A leucine set among charged side chains was the most distinctive residue of the site on the target, the CATRA-Associated Small Protein domain-containing protein from Streptomyces.

Target sequence: MSTTEGAAMIDRETAGEASLALRLMLKEWRLTPEAWAEVAEVLDMLSAAVAAGKAAKVAELTGELDEWSGGRVTRITADDRVPLPEPERERVVALVHALAPDSPPDDRRPAPEPAERT

Starting minibinder, 65 residues: SFSRKDQWEIYSRAYANAESPEEREALRRQMRQIFGASPEEIEKYFKKYSERRERRLKAKKAAAQ

Predicted complex (target, then binder):
């Protein structure tokens, strides 16, 4: 079963939460190389869970990623924090696409009707 | 890019996971300024995600022992 097929077996809320964490990682995370090595192991498990369509495992691993974003970076030496390394970046992009292949880049907040009933 | 709903979720989850009082207060201030959120809304989401975080941490700690 491919990662795309496995991801389709995951409910939208779980897939959305995982995709959001990964997109935040791509854009905002700065960690030490040692921390990225730990994150890489979580990404390995996440990739396997997505490919297997295991929603409960995906949710668990997403929570682990959220702990990294919530404040753990303040415990890591600030001077050697780097963005997600290039090798891992390609895999994370693929995971994001697998988890949210049809999501538009725009937000989905409600907008006023274009015109009430013209 | 991040929708406004996604941005709110990002800030809310970061606020609940913040480990220092300084970071937590900064996130609370940003949530008020960026989203116009009332103190009640911020507290509601803080409780939601803090309880989920606490349950995960307890399960993780129990598994490690």
């Amino acid at each position: 079963m491919s990662t795309t097929e496995g991801a389709a077996m995951i409910d939208r809320e779980t897939a959305g939460e995982a995709s959001l964490a990964l997109r935040l990682m791509l854009k905002e995370w700065r960690l030490t190389p040692e921390a990225w090595a730990e994150v890489a192991e979580v990404l390995d498990m996440l990739s396997a869970a997505v490919a297997a369509g295991k929603a409960a495992k995906v949710a668990e691993l997403t929570g682990e990623l959220d702990e990294w974003s919530g404040g753990r970076v303040t415990r890591i030496t600030a001077d050697d924090r780097v963005p997600l390394p290039e090798p891992e970046r390609e895999r994370v992009v693929a995971l994001v696409h697998a988890l949210a292949p049809d999501s538009p880049p725009d937000d989905r907040r409600p907008a006023p009707e274009p015109a009430e009933r013209t | 890019s991040f929708s406004r709903k996604d941005q709110w979720e990002i800030y809310s989850r970061a606020y609940a996971n913040a480990e220092s009082p300084e970071e937590r207060e900064a996130l609370r201030r940003q949530m008020r300024q960026i989203f116009g959120a009332s103190p009640e809304e911020i507290e509601k989401y803080f409780k939601k995600y803090s309880e989920r975080r606490e349950r995960r941490l307890k399960a993780k700690k129990a598994a490690a022992q």

That leucine, target Leu20, lay in a helical stretch with Glu13, Glu17, Arg23, Leu24 and Lys27, and a second helical stretch, from Glu60 to Gly70, completed the site. All structures and binding outcomes here were predicted by computer rather than measured. The starting binder could not be placed on the target with confidence. Each mutant was made from, and compared with, the incumbent, meaning the best design up to that point.

S3H ranked lower than the starting design. The mutation put an imidazole ring in place of a small hydroxyl side chain in the binder's N-terminal loop. Neither version had a reliable placement, so no contact could explain the difference, and Ser3 stayed.

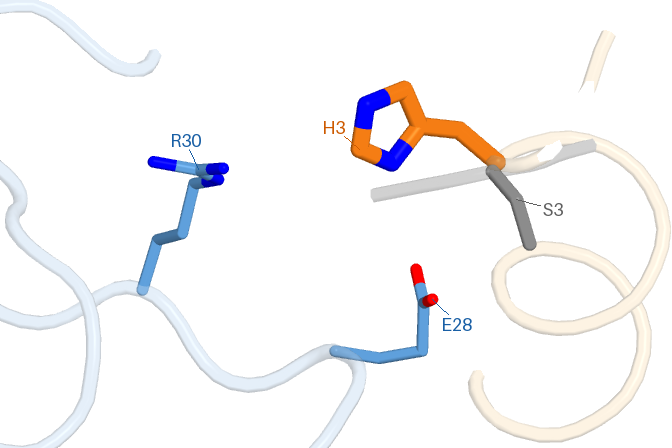
S3H near target Glu28 and Arg30, with the old binder laid onto the new pose, the old side chain in gray, the new one in orange and target residues in blue. Throughout, dashed lines are the polar contacts of just the one model drawn; a bond that most other predictions lack is treated as absent in the text.

N17R was predicted to be highly advantageous and became the incumbent. The binder now took up a defined pose, in which Arg17, on its first helix, lay against target Asp66 and Gly70 and formed a salt bridge with Asp66. Arginine is longer than asparagine and positively charged, which probably let it anchor the helix at this acidic patch.

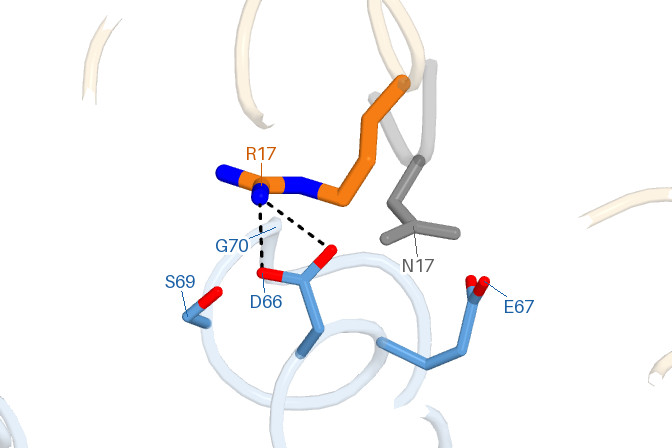
N17R beside target Asp66, Glu67, Ser69 and Gly70.

With R52N, predicted affinity was far lower. Arg52, on the binder's third helix, had formed salt bridges with target Glu13 and Glu17, and without it the binding mode became uncertain. A short, neutral amide presumably offered neither the reach nor the charge to pair with those carboxylates. Arg52 was retained.

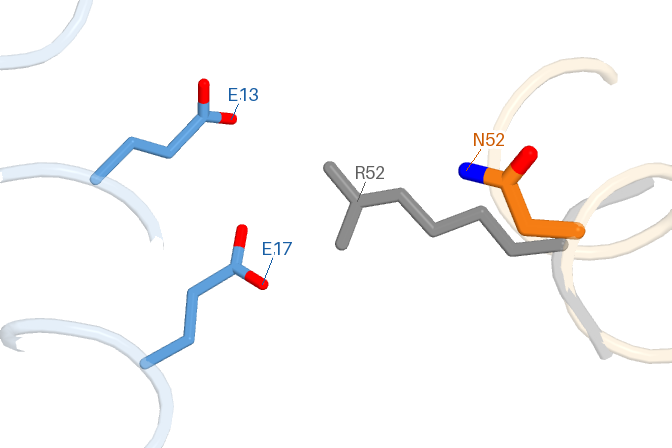
R52N laid onto the earlier design's pose, with target Glu13 and Glu17.

Y45Q was predicted to be tolerated, ranking about level with the incumbent, and was not adopted. Neither tyrosine nor glutamine kept a steady contact with the target from this third-helix position. The pose shifted and binder Arg13 lost its salt bridge with target Asp66, apparently at little net cost.

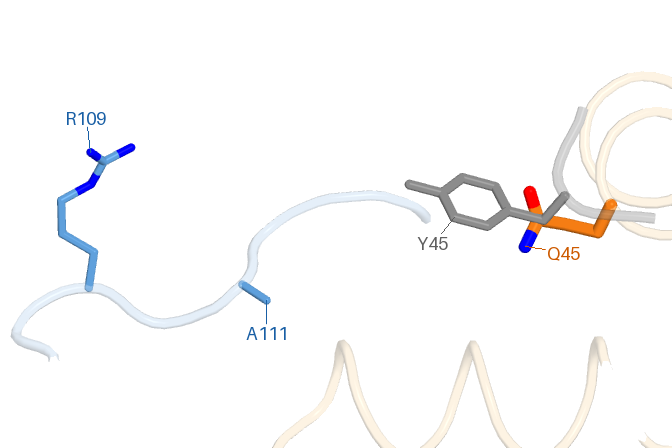
Y45Q shown with target Arg109 and Ala111.

A59R ranked higher and was carried forward alongside N17R. Like the alanine before it, the arginine near the end of the binder's third helix made no lasting contact with the target. The pose moved, however, and binder Arg56 gained a salt bridge with target Glu64. The benefit was thus probably indirect, arising from that adjustment or from extra positive charge near an acidic surface.

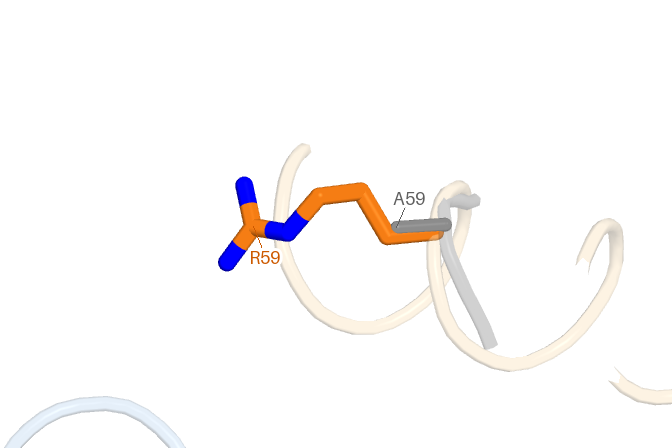
A59R, with no target residue close enough to be drawn.

I10M was predicted to be severely damaging and was dropped. Ile10, on the binder's first helix, had rested against target Leu20 and Leu24, the hydrophobic part of the site, whereas the methionine mutant could not be placed reliably. Methionine is also nonpolar, but it is unbranched and more flexible, so it may have fitted the leucines less snugly.

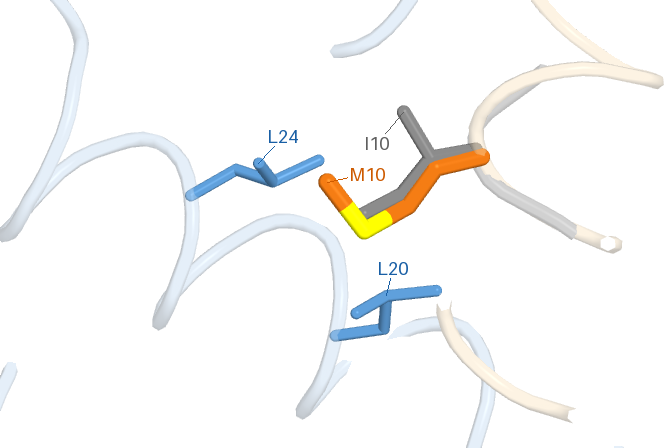
I10M superimposed on the earlier design's pose, with target Leu20 and Leu24.

S1Y ranked far below the incumbent, so serine remained at the binder's N-terminus. Ser1 had brushed target Arg23 and Lys27, while the tyrosine grazed only Arg23. The pose also shifted, and the salt bridge from binder Arg56 to target Glu64 disappeared. The local contacts seemed too faint to explain so large a drop, but the bulky ring may have disturbed how the whole binder sat.

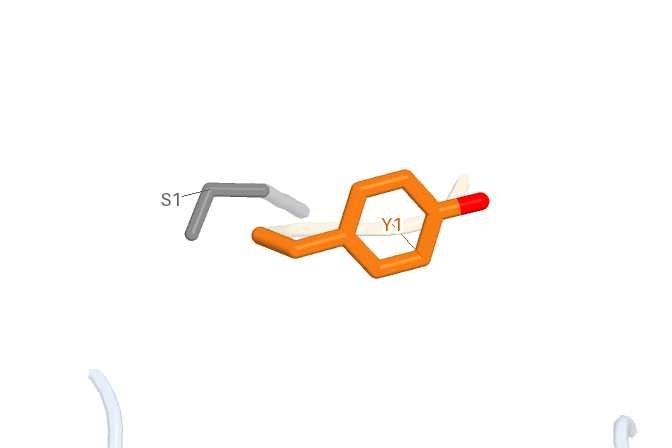
S1Y with the old binder laid onto the new pose and no target residue near enough to be drawn.

R56H lowered predicted affinity sharply and was set aside. From the binder's third helix, Arg56 had lain along target Glu60, Gly63 and Glu67, hydrogen-bonded to the Gly63 backbone and formed salt bridges with Glu64 and Glu67. Histidine touched target Glu60, Gly63 and Glu64 but made none of those polar links, probably because it is shorter and mostly uncharged. Binder Lys60 also lost its packing against target Glu64. Binder Arg13 gained packing and a backbone hydrogen bond at target Glu17, which did not make up the loss.

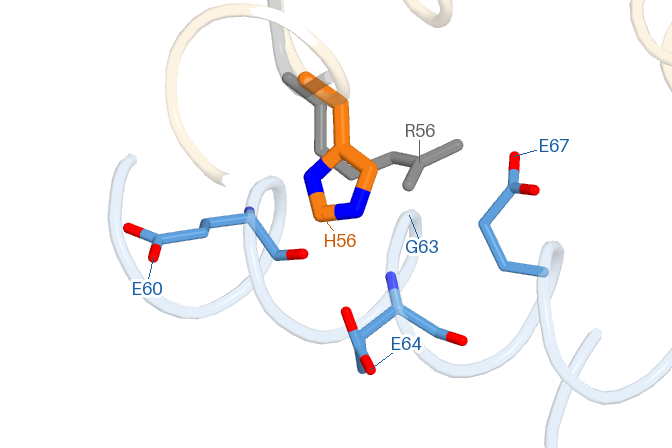
R56H with the old binder laid onto the new pose, among target Glu60, Gly63, Glu64 and Glu67.

R52Y was predicted to be very damaging, and the incumbent stood. The salt bridges from binder Arg52 to target Glu13 and Glu17 were gone, and no dependable pose remained. Since a large aromatic side chain fared poorly just as the small asparagine had, the position appeared to need positive charge more than bulk or hydrogen bonding alone.

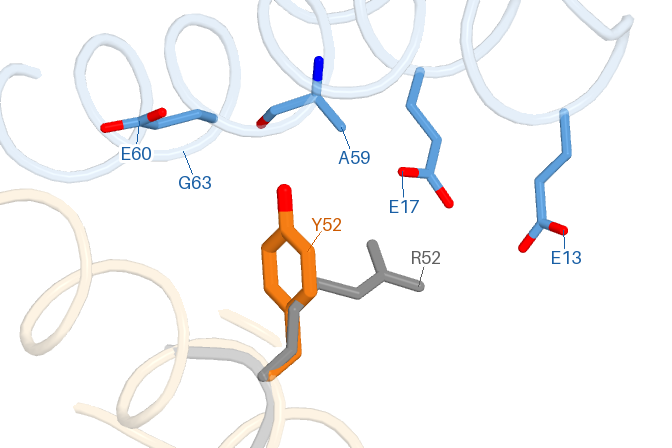
R52Y laid onto the earlier design's pose, with target Glu13, Glu17, Ala59, Glu60 and Gly63.

Y49N ranked much lower and was not kept. Tyr49, on the binder's third helix, had only skimmed target Glu17, yet the asparagine mutant had no well-defined placement. That light contact did not account for the result. The ring may have supported the binder's own fold, and asparagine is also a comparatively poor helix former.

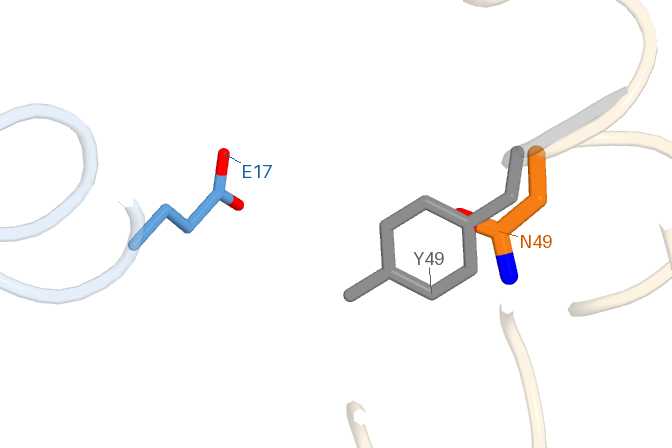
Y49N overlaid on the earlier design's pose, next to target Glu17.

For L57N, predicted affinity fell steeply, so the leucine stayed. Binder Leu57, farther along the same helix, had made only a glancing contact with target Glu67, and its replacement left the pose unresolved. The interface again gave little explanation. Trading a helix-friendly hydrophobic residue for a small polar one may have unsettled the helix that presented binder Arg53 and Arg56.

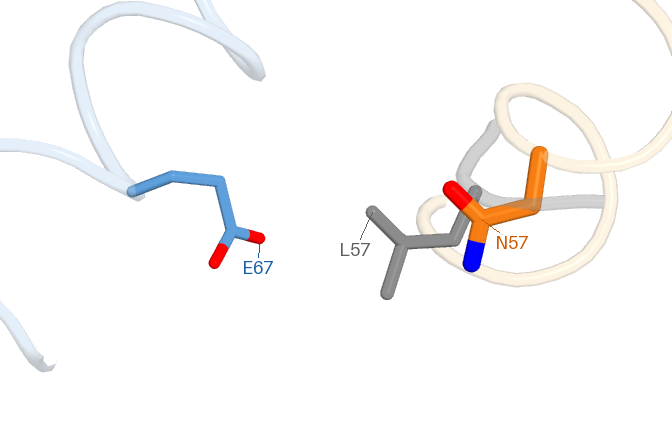
L57N laid onto the earlier design's pose, near target Glu67.

R17N, which restored the starting residue, ranked far lower. In the incumbent, binder Arg17 had leaned on target Asp66 and hydrogen-bonded to its backbone and to target Ser69. Asparagine sat against target Glu67 instead, in a shifted pose that lacked the salt bridges from binder Arg53 to target Glu67 and from binder Arg56 to target Glu64. This suggested that the arginine on the first helix also helped to align the third, and it was retained.

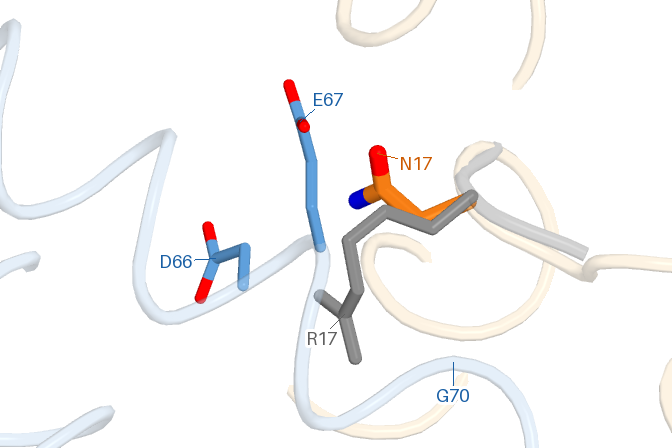
R17N with the old binder laid onto the new pose, beside target Asp66, Glu67 and Gly70.

E19R was predicted to be damaging and went no further. Glu19, in the loop after the binder's first helix, had no persistent target contact, and the arginine only just reached target Glu67, without forming a salt bridge. The contacts left the decline unexplained, but added positive charge was evidently not helpful everywhere.

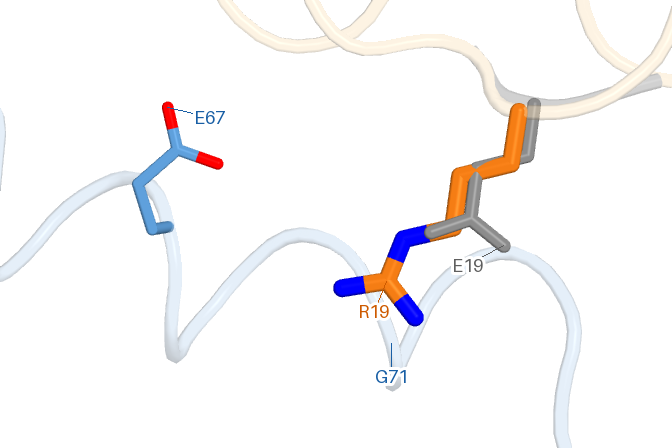
E19R shown with target Glu67 and Gly71.

D6N gave much lower predicted affinity, and the aspartate was kept. On the binder's first helix, Asp6 had sat against target Leu20 and formed a salt bridge with target Arg23. With asparagine, the binder no longer settled into a credible pose. The side chains are nearly the same size, so the negative charge facing that arginine was most likely what mattered.

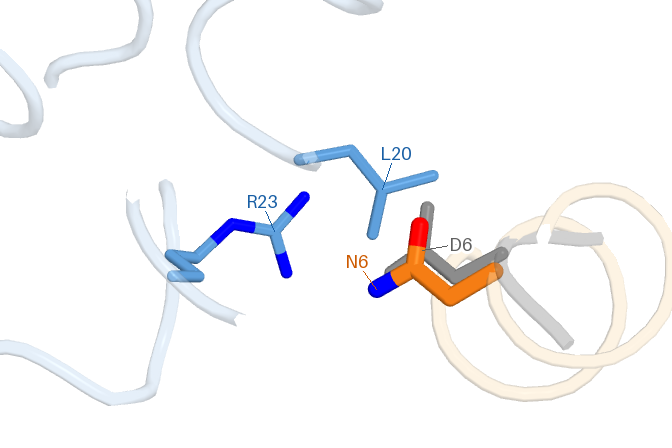
D6N superimposed on the earlier design's pose, with target Leu20 and Arg23.

E9V ranked far higher and joined N17R and A59R in the incumbent. Glu9, on the binder's first helix, had contacted target Leu20 while holding its negative charge close to that of target Glu17. Valine packed against both residues. In addition, binder Tyr49 gained packing and a hydrogen bond with target Glu17, and binder Arg13 came to rest on target Asp66. Relief of charge repulsion and a better nonpolar match to the leucine probably both contributed, though this mutant could not separate them.

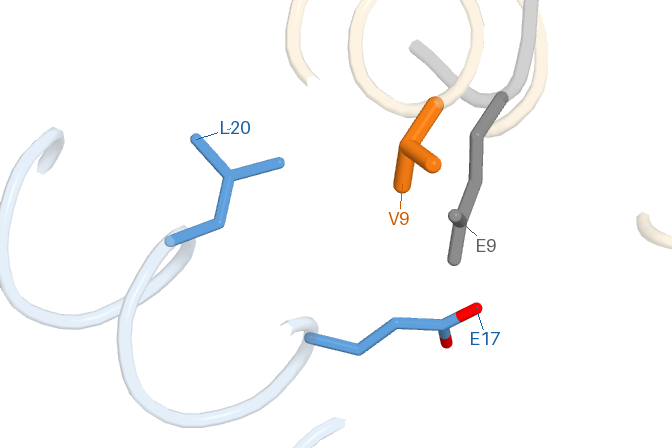
E9V beside target Glu17 and Leu20.

With I10L, predicted affinity was lower, and isoleucine remained. Both isomers lay against target Leu20 and Leu24, and binder Arg17 even gained contact with target Gly70, so the contacts alone did not explain the drop. Taken with I10M, the result suggested that the beta-branched shape of isoleucine mattered beyond its hydrophobicity.

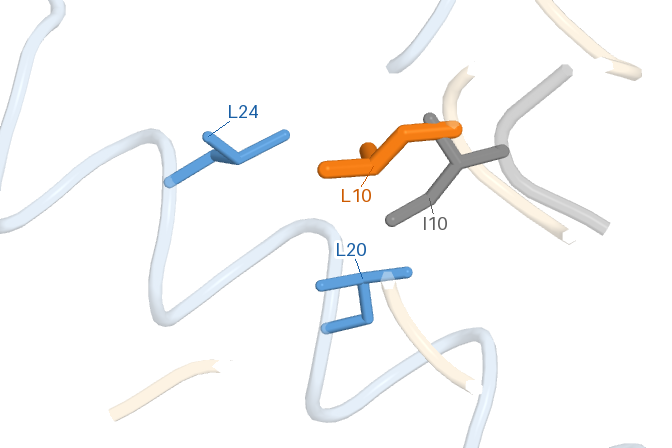
I10L facing target Leu20 and Leu24.

K58A left the ranking essentially unchanged and was not carried forward. Neither lysine nor alanine engaged the target steadily from this position on the binder's third helix, which was probably why the mutation was predicted to be tolerated. Binder Val9 lost its packing against target Glu17 with no evident penalty.

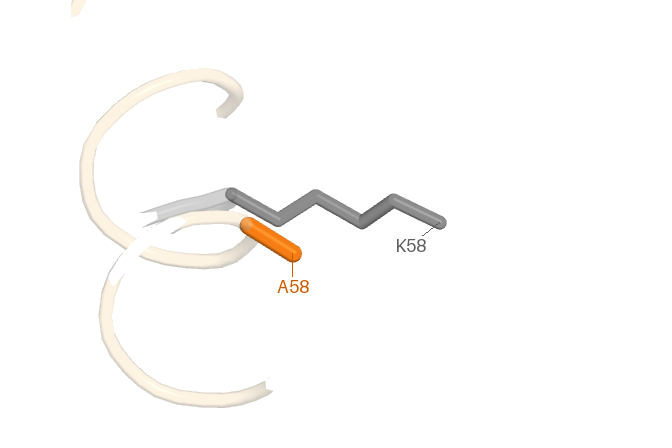
K58A, with no target residue within drawing distance.

The best design overall was E9V+N17R+A59R, which ranked far higher than the start and had a confidently predicted interface.

Final sequence: SFSRKDQWVIYSRAYARAESPEEREALRRQMRQIFGASPEEIEKYFKKYSERRERRLKRKKAAAQ

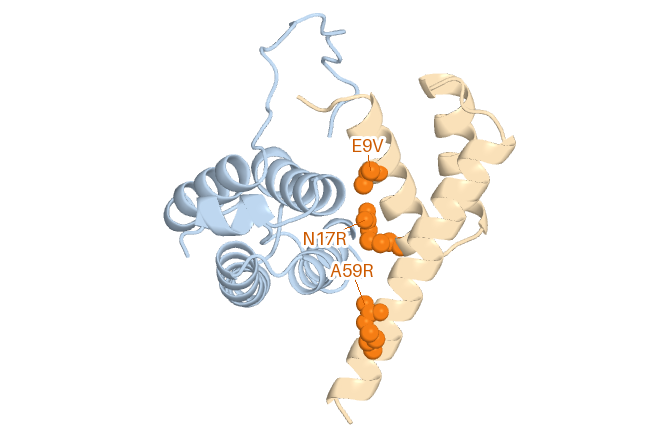
The whole final complex, with the target in pale blue, the binder in pale orange and the side chains of E9V+N17R+A59R as orange spheres.

The predictions favored a binder that covered the target's leucines with nonpolar side chains and matched the surrounding charges locally. On the binder's first helix, that meant a small hydrophobic valine at position 9 against target Glu17 and Leu20, isoleucine at position 10 against Leu20 and Leu24, and an acidic residue at position 6 facing Arg23. Binder Phe2, which was never varied, also covered the leucines, along with target Arg23 and Lys27.

Across the acidic remainder of the site, the predictions favored long, positively charged side chains: binder Arg17 at target Asp66, binder Arg52 at target Glu13 and Glu17, and binder Arg56 at target Glu64 and Glu67. Binder Arg13, Lys48, Arg53 and Lys60 formed modelled salt bridges with target Glu17, Glu13, Glu67 and Glu64 respectively, although none was tested by mutation. Tyrosine at binder position 49, leucine at 57 and arginine at 59 were also preferred, perhaps partly for indirect reasons.

The choices to avoid, by these predictions, were a negative charge beside target Glu17, neutral replacements at binder positions 6, 17, 52 and 56, and methionine or leucine at position 10. Tyrosine at the binder's N-terminus, arginine at position 19 and asparagine at position 49 or 57 were also disfavored, so a residue with little target contact was not necessarily free to change.